Designing a minibinder against a Sel1 repeat-containing protein

The target, a Sel1 repeat-containing protein from Umezawaea, poses a mixed chemical problem. Its helices present acidic side chains alongside aromatic rings and small nonpolar surfaces. A binder has to cover the greasy parts while leaving charged groups with either a partner or access to water.

Target sequence: MTDEAKLRTAAEAGDVRAMIDLADLLLPQYEEAPERLAEAESWFRRAAGTGDAEAMTAFGQFLYYDDEHDEAAEWYRKAADLGHAEAMAGLGDYYDFMGDEEESERWYRRGAELGDESAKSNLAALESMRRRSAESASSAGDRPESGHRPGA

Starting binder, 90 residues: MFRDYIKDKKFAHALARFMRRAREAGLSLKDALEILKEDFPLYFGEEVREFLDELIEEPEEDDGEEKYVFSDEDIERIVEAVEDFFKKNQ

Computed backbone of the complex, before any changes:
Amino acid sequence: MTDEAKLRTAAEAGDVRAMIDLADLLLPQYEEAPERLAEAESWFRRAAGTGDAEAMTAFGQFLYYDDEHDEAAEWYRKAADLGHAEAMAGLGDYYDFMGDEEESERWYRRGAELGDESAKSNLAALESMRRRSAESASSAGDRPESGHRPGA
Amino acid sequence: MFRDYIKDKKFAHALARFMRRAREAGLSLKDALEILKEDFPLYFGEEVREFLDELIEEPEEDDGEEKYVFSDEDIERIVEAVEDFFKKNQ
Repeated sequence: MTDEAKLRTAAEAGDVRAMIDLADLLLPQYEEAPERLAEAESWFRRAAGTGDAEAMTAFGQFLYYDDEHDEAAEWYRKAADLGHAEAMAGLGDYYDFMGDEEESERWYRRGAELGDESAKSNLAALESMRRRSAESASSAGDRPESGHRPGA
Repeated sequence: MFRDYIKDKKFAHALARFMRRAREAGLSLKDALEILKEDFPLYFGEEVREFLDELIEEPEEDDGEEKYVFSDEDIERIVEAVEDFFKKNQ
């Protein structure tokens, strides 16, 4: 019995983890069988509909990379309200895409406090970039007369 | 499988966006890649970090090239190279 067949049997029986795993298995095959994209979405949506926070996050991730950013954020919010740190990182991604850096950082910070590694990485990279940029600006400010040659 | 697929797409988007932000902040390619190596360890396992070290450690041949702004094509090349490396390692 194939892995797909085992997952399908369990997913049809209501196993939420199997729904997520089945959708995960089907999604990379969409180029060869386009109907598998629609099937994968259906399983993700059904799993998220049970109220499982990991399933809501997984569906949000599917939607986000399918360019349905606003709907993804709705599912991320539901999972984040249940304390799911990965969904908080997803909201960080969403607000970053929308150009709201302040809200993005707030959500990344909340996810990082709960241990989400993506949120931690995004915050650390932003801090590193700001530090290197600020150090460059401070060095330039410490050389006030160097920017002009006196006439060679 | 889905986690692998999403990881690759999420990583590609994040990497490209990070590289563009680093360019806007005035960072050299070398500085941007150093930040990636240091701050994204879970997206970059040891093998990917070794790969990035090869990209960073190419010798500067003549002058201070750190001043040159890396292009969109440079970003795309780096994103594709890292994605390909990711796919080869599952």

All structures and gains or losses in binding described here come from computation, and none has been checked by experiment. Each step makes substitutions in the baseline, the best binder so far, and is judged against it.

1. What happens with R17H, R21W, I35T and F40Q? Prediction: the set is harmful, and the baseline stays. In the starting design, binder R17 and R21 form salt bridges with target D96, and R21 also with E101. Binder I35 and F40 rest against the target helix bearing A125. The variant has no reliable pose, so lost charge and lost nonpolar surface are both possible causes.

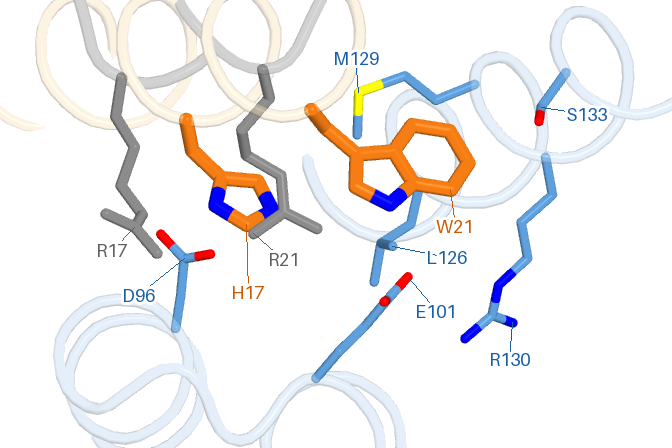
R21W and R17H near target D96, E101 and M129, with old side chains gray, new ones orange and target residues blue. Here and below, any dashes link polar atoms that lie close in one sampled model; some don't hold up in repeat predictions, and the text doesn't count them.

2. How do M1S, F2Y, R3K and R17S fare in the binder's first helix and the residue preceding it? Prediction: they are harmless but bring no gain, and are not kept. Binder Y2 still lies against target D24, L27 and F44, while S1 only grazes D24. Binder K3 loses the salt bridges to target D21 and E54, and S17 trades its salt bridge with target D96 for a hydrogen bond. Those ion pairs appear dispensable in this combination.

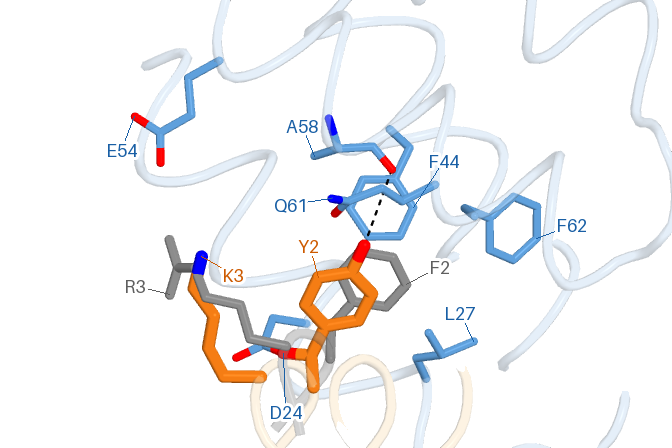
F2Y and R3K near target D24, L27, F44 and E54.

3. What does F18I do in the first helix? Prediction: it is very helpful and becomes the baseline. Both side chains touch target A125 and M129, so the list of partners does not explain the gain. A compact, branched side chain may fit this nonpolar patch better than a broad ring. Elsewhere, binder K10 gains a salt bridge with target E86.

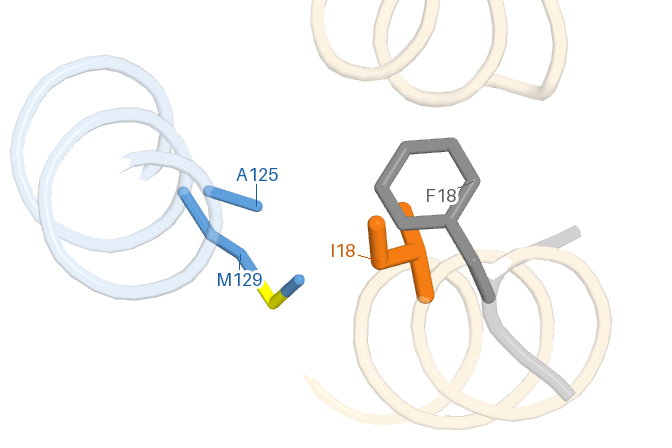
F18I beside target A125 and M129.

4. What follows from I18A, E34N, E38T and F40D? Prediction: great harm, so all are discarded. The set shrinks binder I18, removes the E38 charge that pairs with target R131 and R132, and puts an acid where F40 covers target S121 and N122. Binder E34 has little contact to lose. No dependable pose emerges, and the blame cannot be divided.

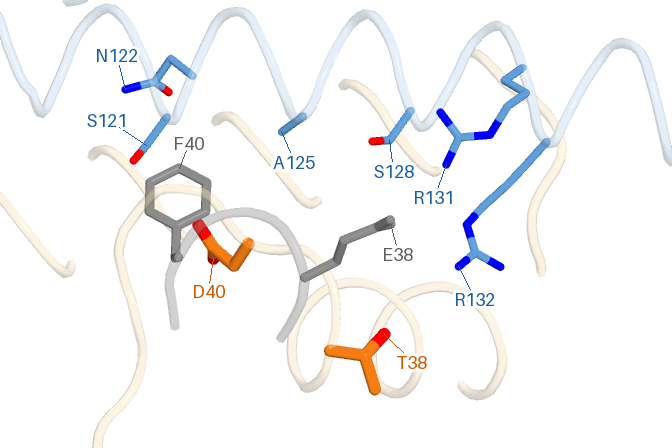
F40D and E38T near target S121, N122, R131 and R132, with the variant laid onto the earlier design's pose.

5. What about F40R alone, in the loop after the second helix? Prediction: it is harmful and is dropped. The phenylalanine lies on target S121 and N122, whereas arginine finds no lasting partner. Neighboring binder residues I35 and D39 also lose some packing. The ring probably helps seat this loop in a way that a flexible, charged chain cannot.

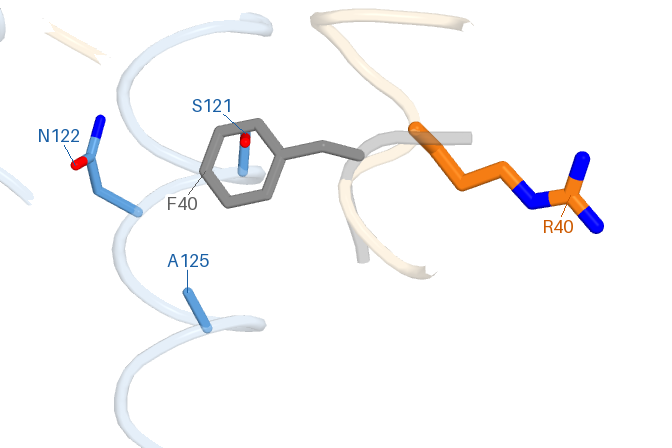
F40R near target S121, N122 and A125.

6. Does F2Y matter by itself? Prediction: it is neutral, and F2 stays. In this baseline the binder's ring only brushes target D24, and the tyrosine makes no persistent contact. The added hydroxyl seems to have little to gain or disturb.

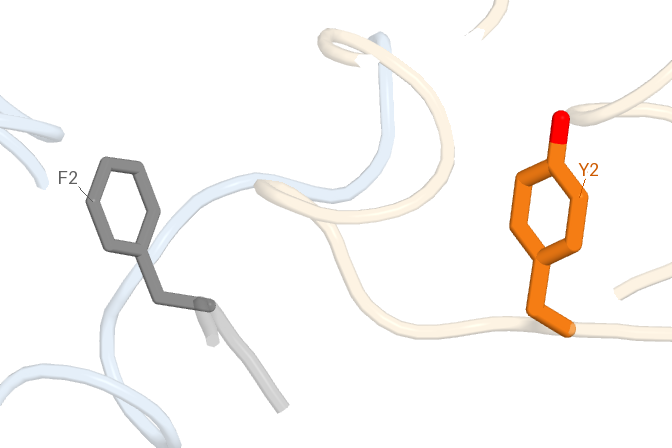
F2Y, with the old binder laid onto the new pose and no target residue close enough to draw.

7. How do A14F, R21L, A25R and D31R perform? Prediction: the combination is harmful and is set aside. Binder F14 gains packing on target S121 and A125, and R25 pairs with target E101. However, L21 gives up the salt bridges to target D96 and E101, and R31 brings a positive charge next to target R132, formerly its partner. The pose shifts, and the new contacts apparently fail to repay these losses.

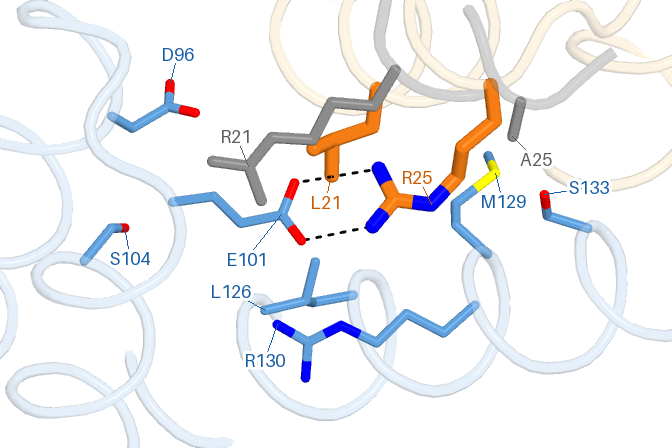
R21L and A25R near target D96, E101, M129 and R130.

8. What comes of M1S, D39N, L42E and V69N? Prediction: together they are helpful, and all four enter the baseline. Binder N39 keeps the backbone hydrogen bond to target S121 and the packing on A124 and A125, though it loses the bond to S128. Binder S1 scarcely reaches target D24, and positions 42 and 69 hold no contact before or after. Binder F2 now engages target D24, F44 and Q61, which may contribute, but no single substitution can be credited.

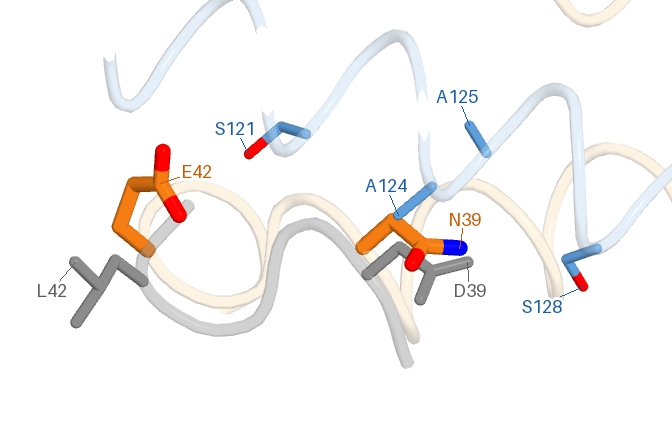
D39N and L42E, with target S121, A124, A125 and S128.

9. What is the effect of A12L, H13D, A25E and Y68L? Prediction: this set is helpful and is carried forward. Binder D13 adds a hydrogen bond to target Y65 while still packing against it. Binder E25 adds packing on target M129 and another hydrogen bond to S133, and binder K10 switches from target E86 to D93. Positions 12 and 68 stay off the interface. The new polar contacts are a plausible source of the gain, though neither substitution is tested alone.

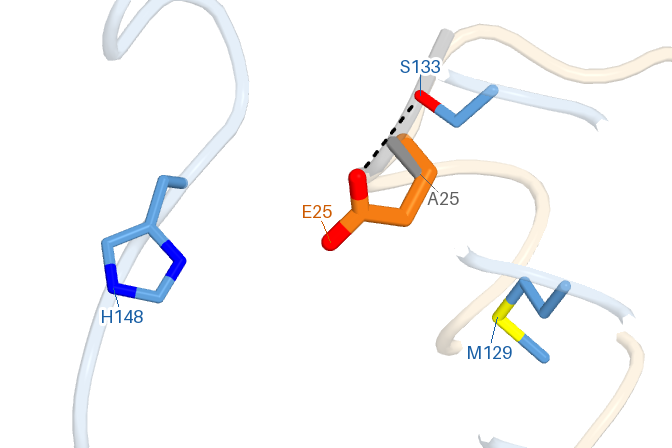
A25E near target M129, S133 and H148.

10. Where do K9L, I18F, A22M and L27N lead? Prediction: they are harmful, leaving the baseline in place. Binder L9, F18 and M22 keep their predecessors' partners. Loop residue N27 exchanges packing on target M129 and R132 for a hydrogen bond to S133, and binder D13 lets go of target Y65. Restoring F18 reverses step 3 and is a likely contributor, as is the lost leucine at 27.

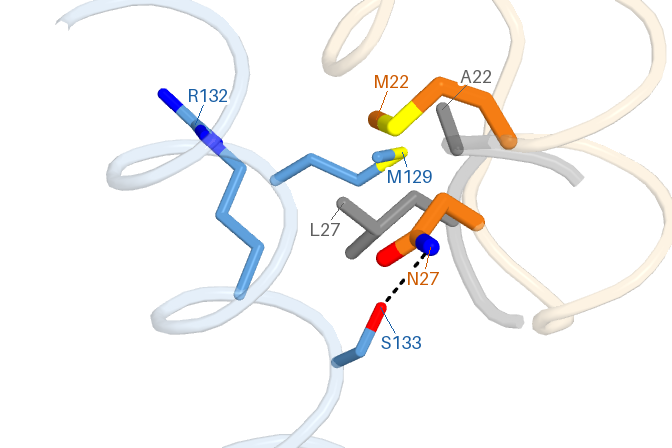
L27N and A22M near target M129, R132 and S133.

11. What do F2Y, R17N, E25P and I78V do? Prediction: they are very harmful, and none is retained. Binder N17 loses salt bridges to target D93 and D96 and hydrogen bonds to Y108 and N122. Binder P25 loses hold of target M129 and S133, and proline may also distort the helix. The pose moves, although Y2 remains on target D24 and L27. Position 78 makes no contact either way.

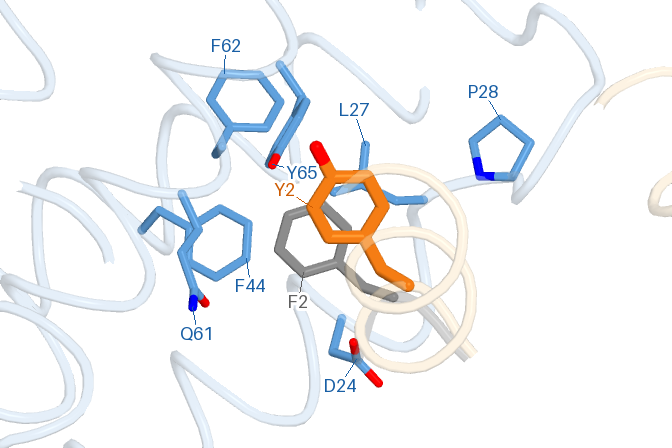
F2Y near target D24, L27, F44 and F62.

12. How does the binder respond to S1H, K10L, D13I and E25N? Prediction: the result is harmful, and the baseline holds. Binder L10 packs on target Q61, Y64 and Y65 but cannot pair with D93. Binder I13 loses the hydrogen bond to target Y65, N25 keeps only a backbone bond to S133, and H1 has no stable partner. The pose shifts and binder F2 leaves its nonpolar neighbors. Extra grease here seems a poor trade for the polar contacts.

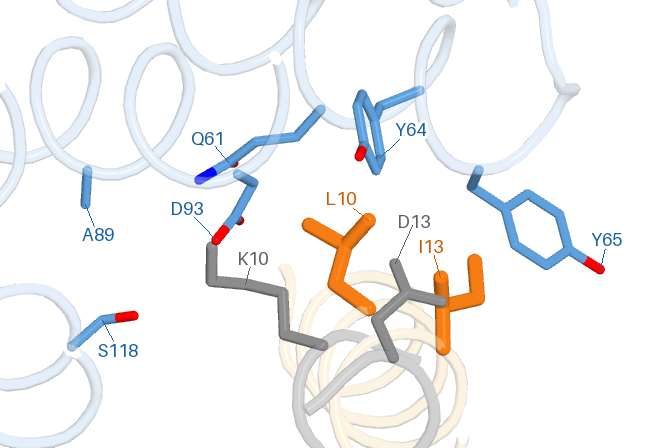
K10L and D13I near target Q61, Y64, Y65 and D93.

13. Does D63G, in the third helix, make a difference? Prediction: it is harmless, with no benefit, and is not adopted. Neither residue maintains contact with the target, which probably explains the indifference.

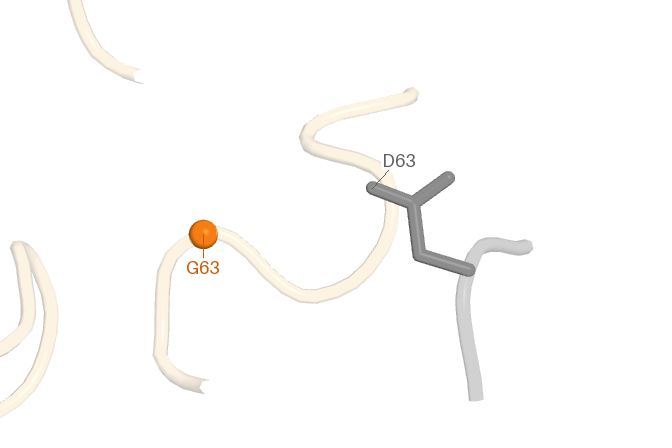
D63G, with the old binder laid onto the new pose and no target residue near enough to show.

14. What results from F2Y, R3K, I18T and D31E? Prediction: little changes, so the baseline remains. Binder T18 only skims target A125 and M129, and E31 loses the salt bridge to target R132. Binder Y2 keeps most of its contacts, K3 bonds to target D24 through the backbone, and Y5 gains packing on target Q29 and Y30. These gains may offset the losses. Threonine also shares isoleucine's branched shape, which may soften that change.

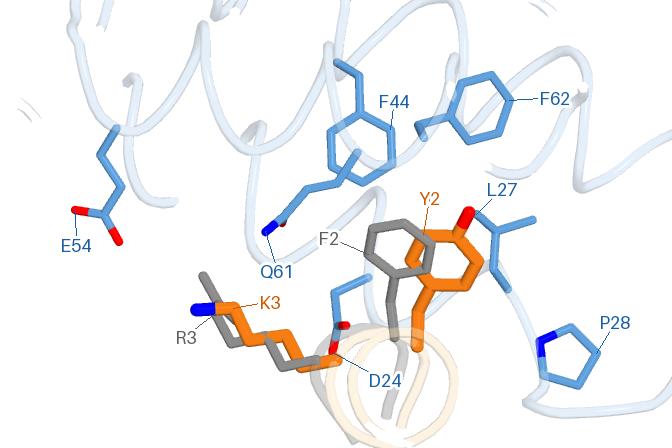
F2Y and R3K near target D24, L27, F44 and F62.

15. What about R3N, I6V, K10I and R17K, all in the first helix? Prediction: they are strongly harmful and are left behind. Binder K17 preserves most of the arginine's contacts, except the salt bridge to target D96, and position 3 stays marginal. Binder V6 no longer reaches target Q61 and Y65, I10 loses target D93, and D13 comes away from target Y65. The loosened hold around Y65 may matter most.

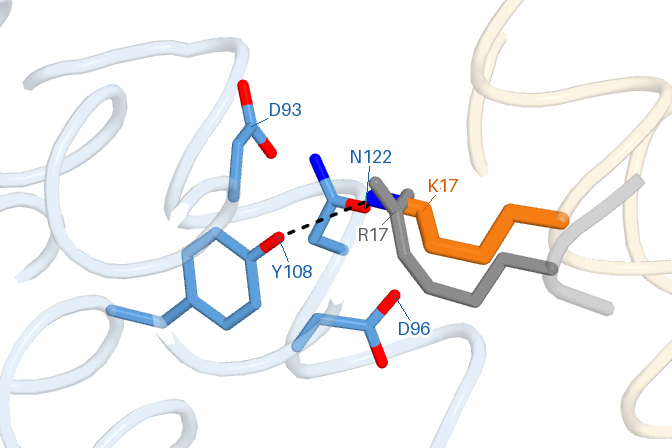
R17K among target D93, D96, Y108 and N122.

16. How do R3S, I6L, R17E and E24D turn out? Prediction: very harmful, and the baseline is unchanged. Binder L6 retains its packing, S3 makes a backbone bond to target D24, and binder position 24 withdraws from the like charge of target E101. Binder E17, however, places an acid beside target D96, where a salt bridge had been. That repulsion is the likeliest cause, though it is not isolated.

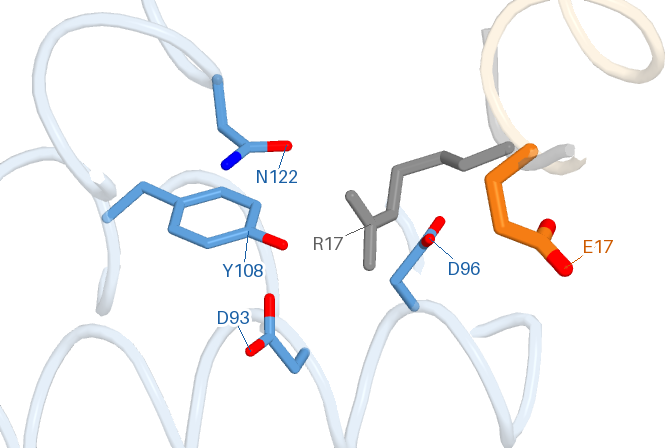
R17E among target D93, D96, Y108 and N122.

17. What happens with A22N, E25Q, E38D and F40D? Prediction: the harm is large, and the set is rejected. Binder N22 still touches target M129, but Q25 loses its hydrogen bonds to S133. Binder D38 keeps target R132 while losing S128, and D40 leaves target S121 and N122. The pose shifts. As in steps 4 and 5, a charge at position 40 accompanies weaker predicted binding.

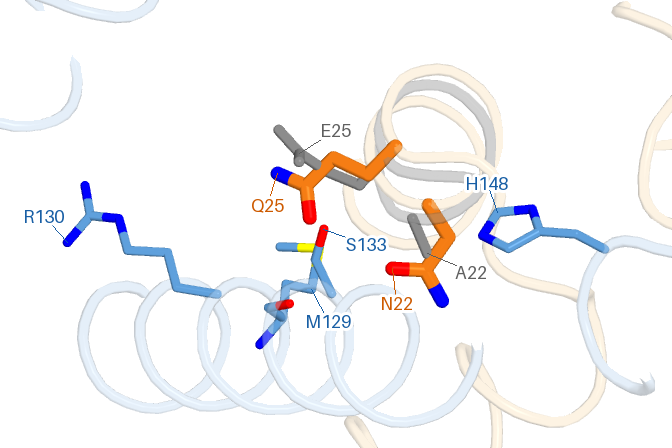
E25Q and A22N near target M129, R130 and S133.

18. What do A14T, R17L, E34M and F40L bring? Prediction: they are harmless overall, but earn no place in the baseline. Binder L17 replaces its polar bonds with packing on target D96 and Y108. Meanwhile, binder T14 hydrogen-bonds to target N122 and binder R20 pairs with target D96, perhaps compensating. Binder L40 only grazes target S121, and position 34 remains peripheral.

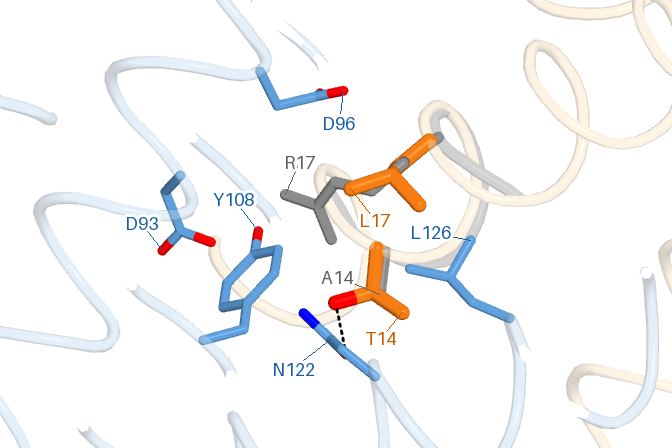
R17L and A14T near target D93, D96, Y108 and N122.

The best design overall is the one from step 9, which combines the substitutions of steps 3, 8 and 9. It is predicted to bind far better than the start, with a confidently modelled interface.

Final binder: SFRDYIKDKKFLDALARIMRRAREEGLSLKDALEILKENFPEYFGEEVREFLDELIEEPEEDDGEEKLNFSDEDIERIVEAVEDFFKKNQ

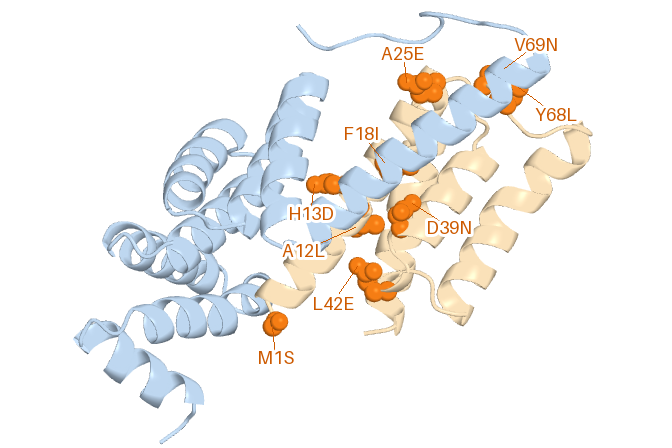
The whole final complex, with the target pale blue, the binder pale orange and side chains that differ from the start as orange spheres.

What does this target want? The predictions favor compact nonpolar packing on target A125 and M129. Isoleucine at binder position 18 has the clearest support, with A22, L27 and I35 completing the patch. At binder position 40, beside target S121 and N122, they favor phenylalanine, with leucine tolerated in one combination. Near the binder's N-terminus, an aromatic ring at position 2 covers target L27, F44 and F62, while I6, K9, K10 and D13 surround target Y65.

Around that packing, the predictions favor basic residues at binder positions 10, 17 and 21, facing target D93, D96, E101 and E105, although serine or leucine at 17 is tolerated alongside other substitutions. Acids at binder positions 31 and 38 complement target R132, and D13 and E25 supply hydrogen bonds to target Y65 and S133. The predictions argue against phenylalanine at binder position 18 and a charge at 40. On the weaker evidence of combined substitutions, they also disfavor an acid at 17, a base at 31, proline at 25, and trading the polar contacts at 10 and 13 for nonpolar bulk.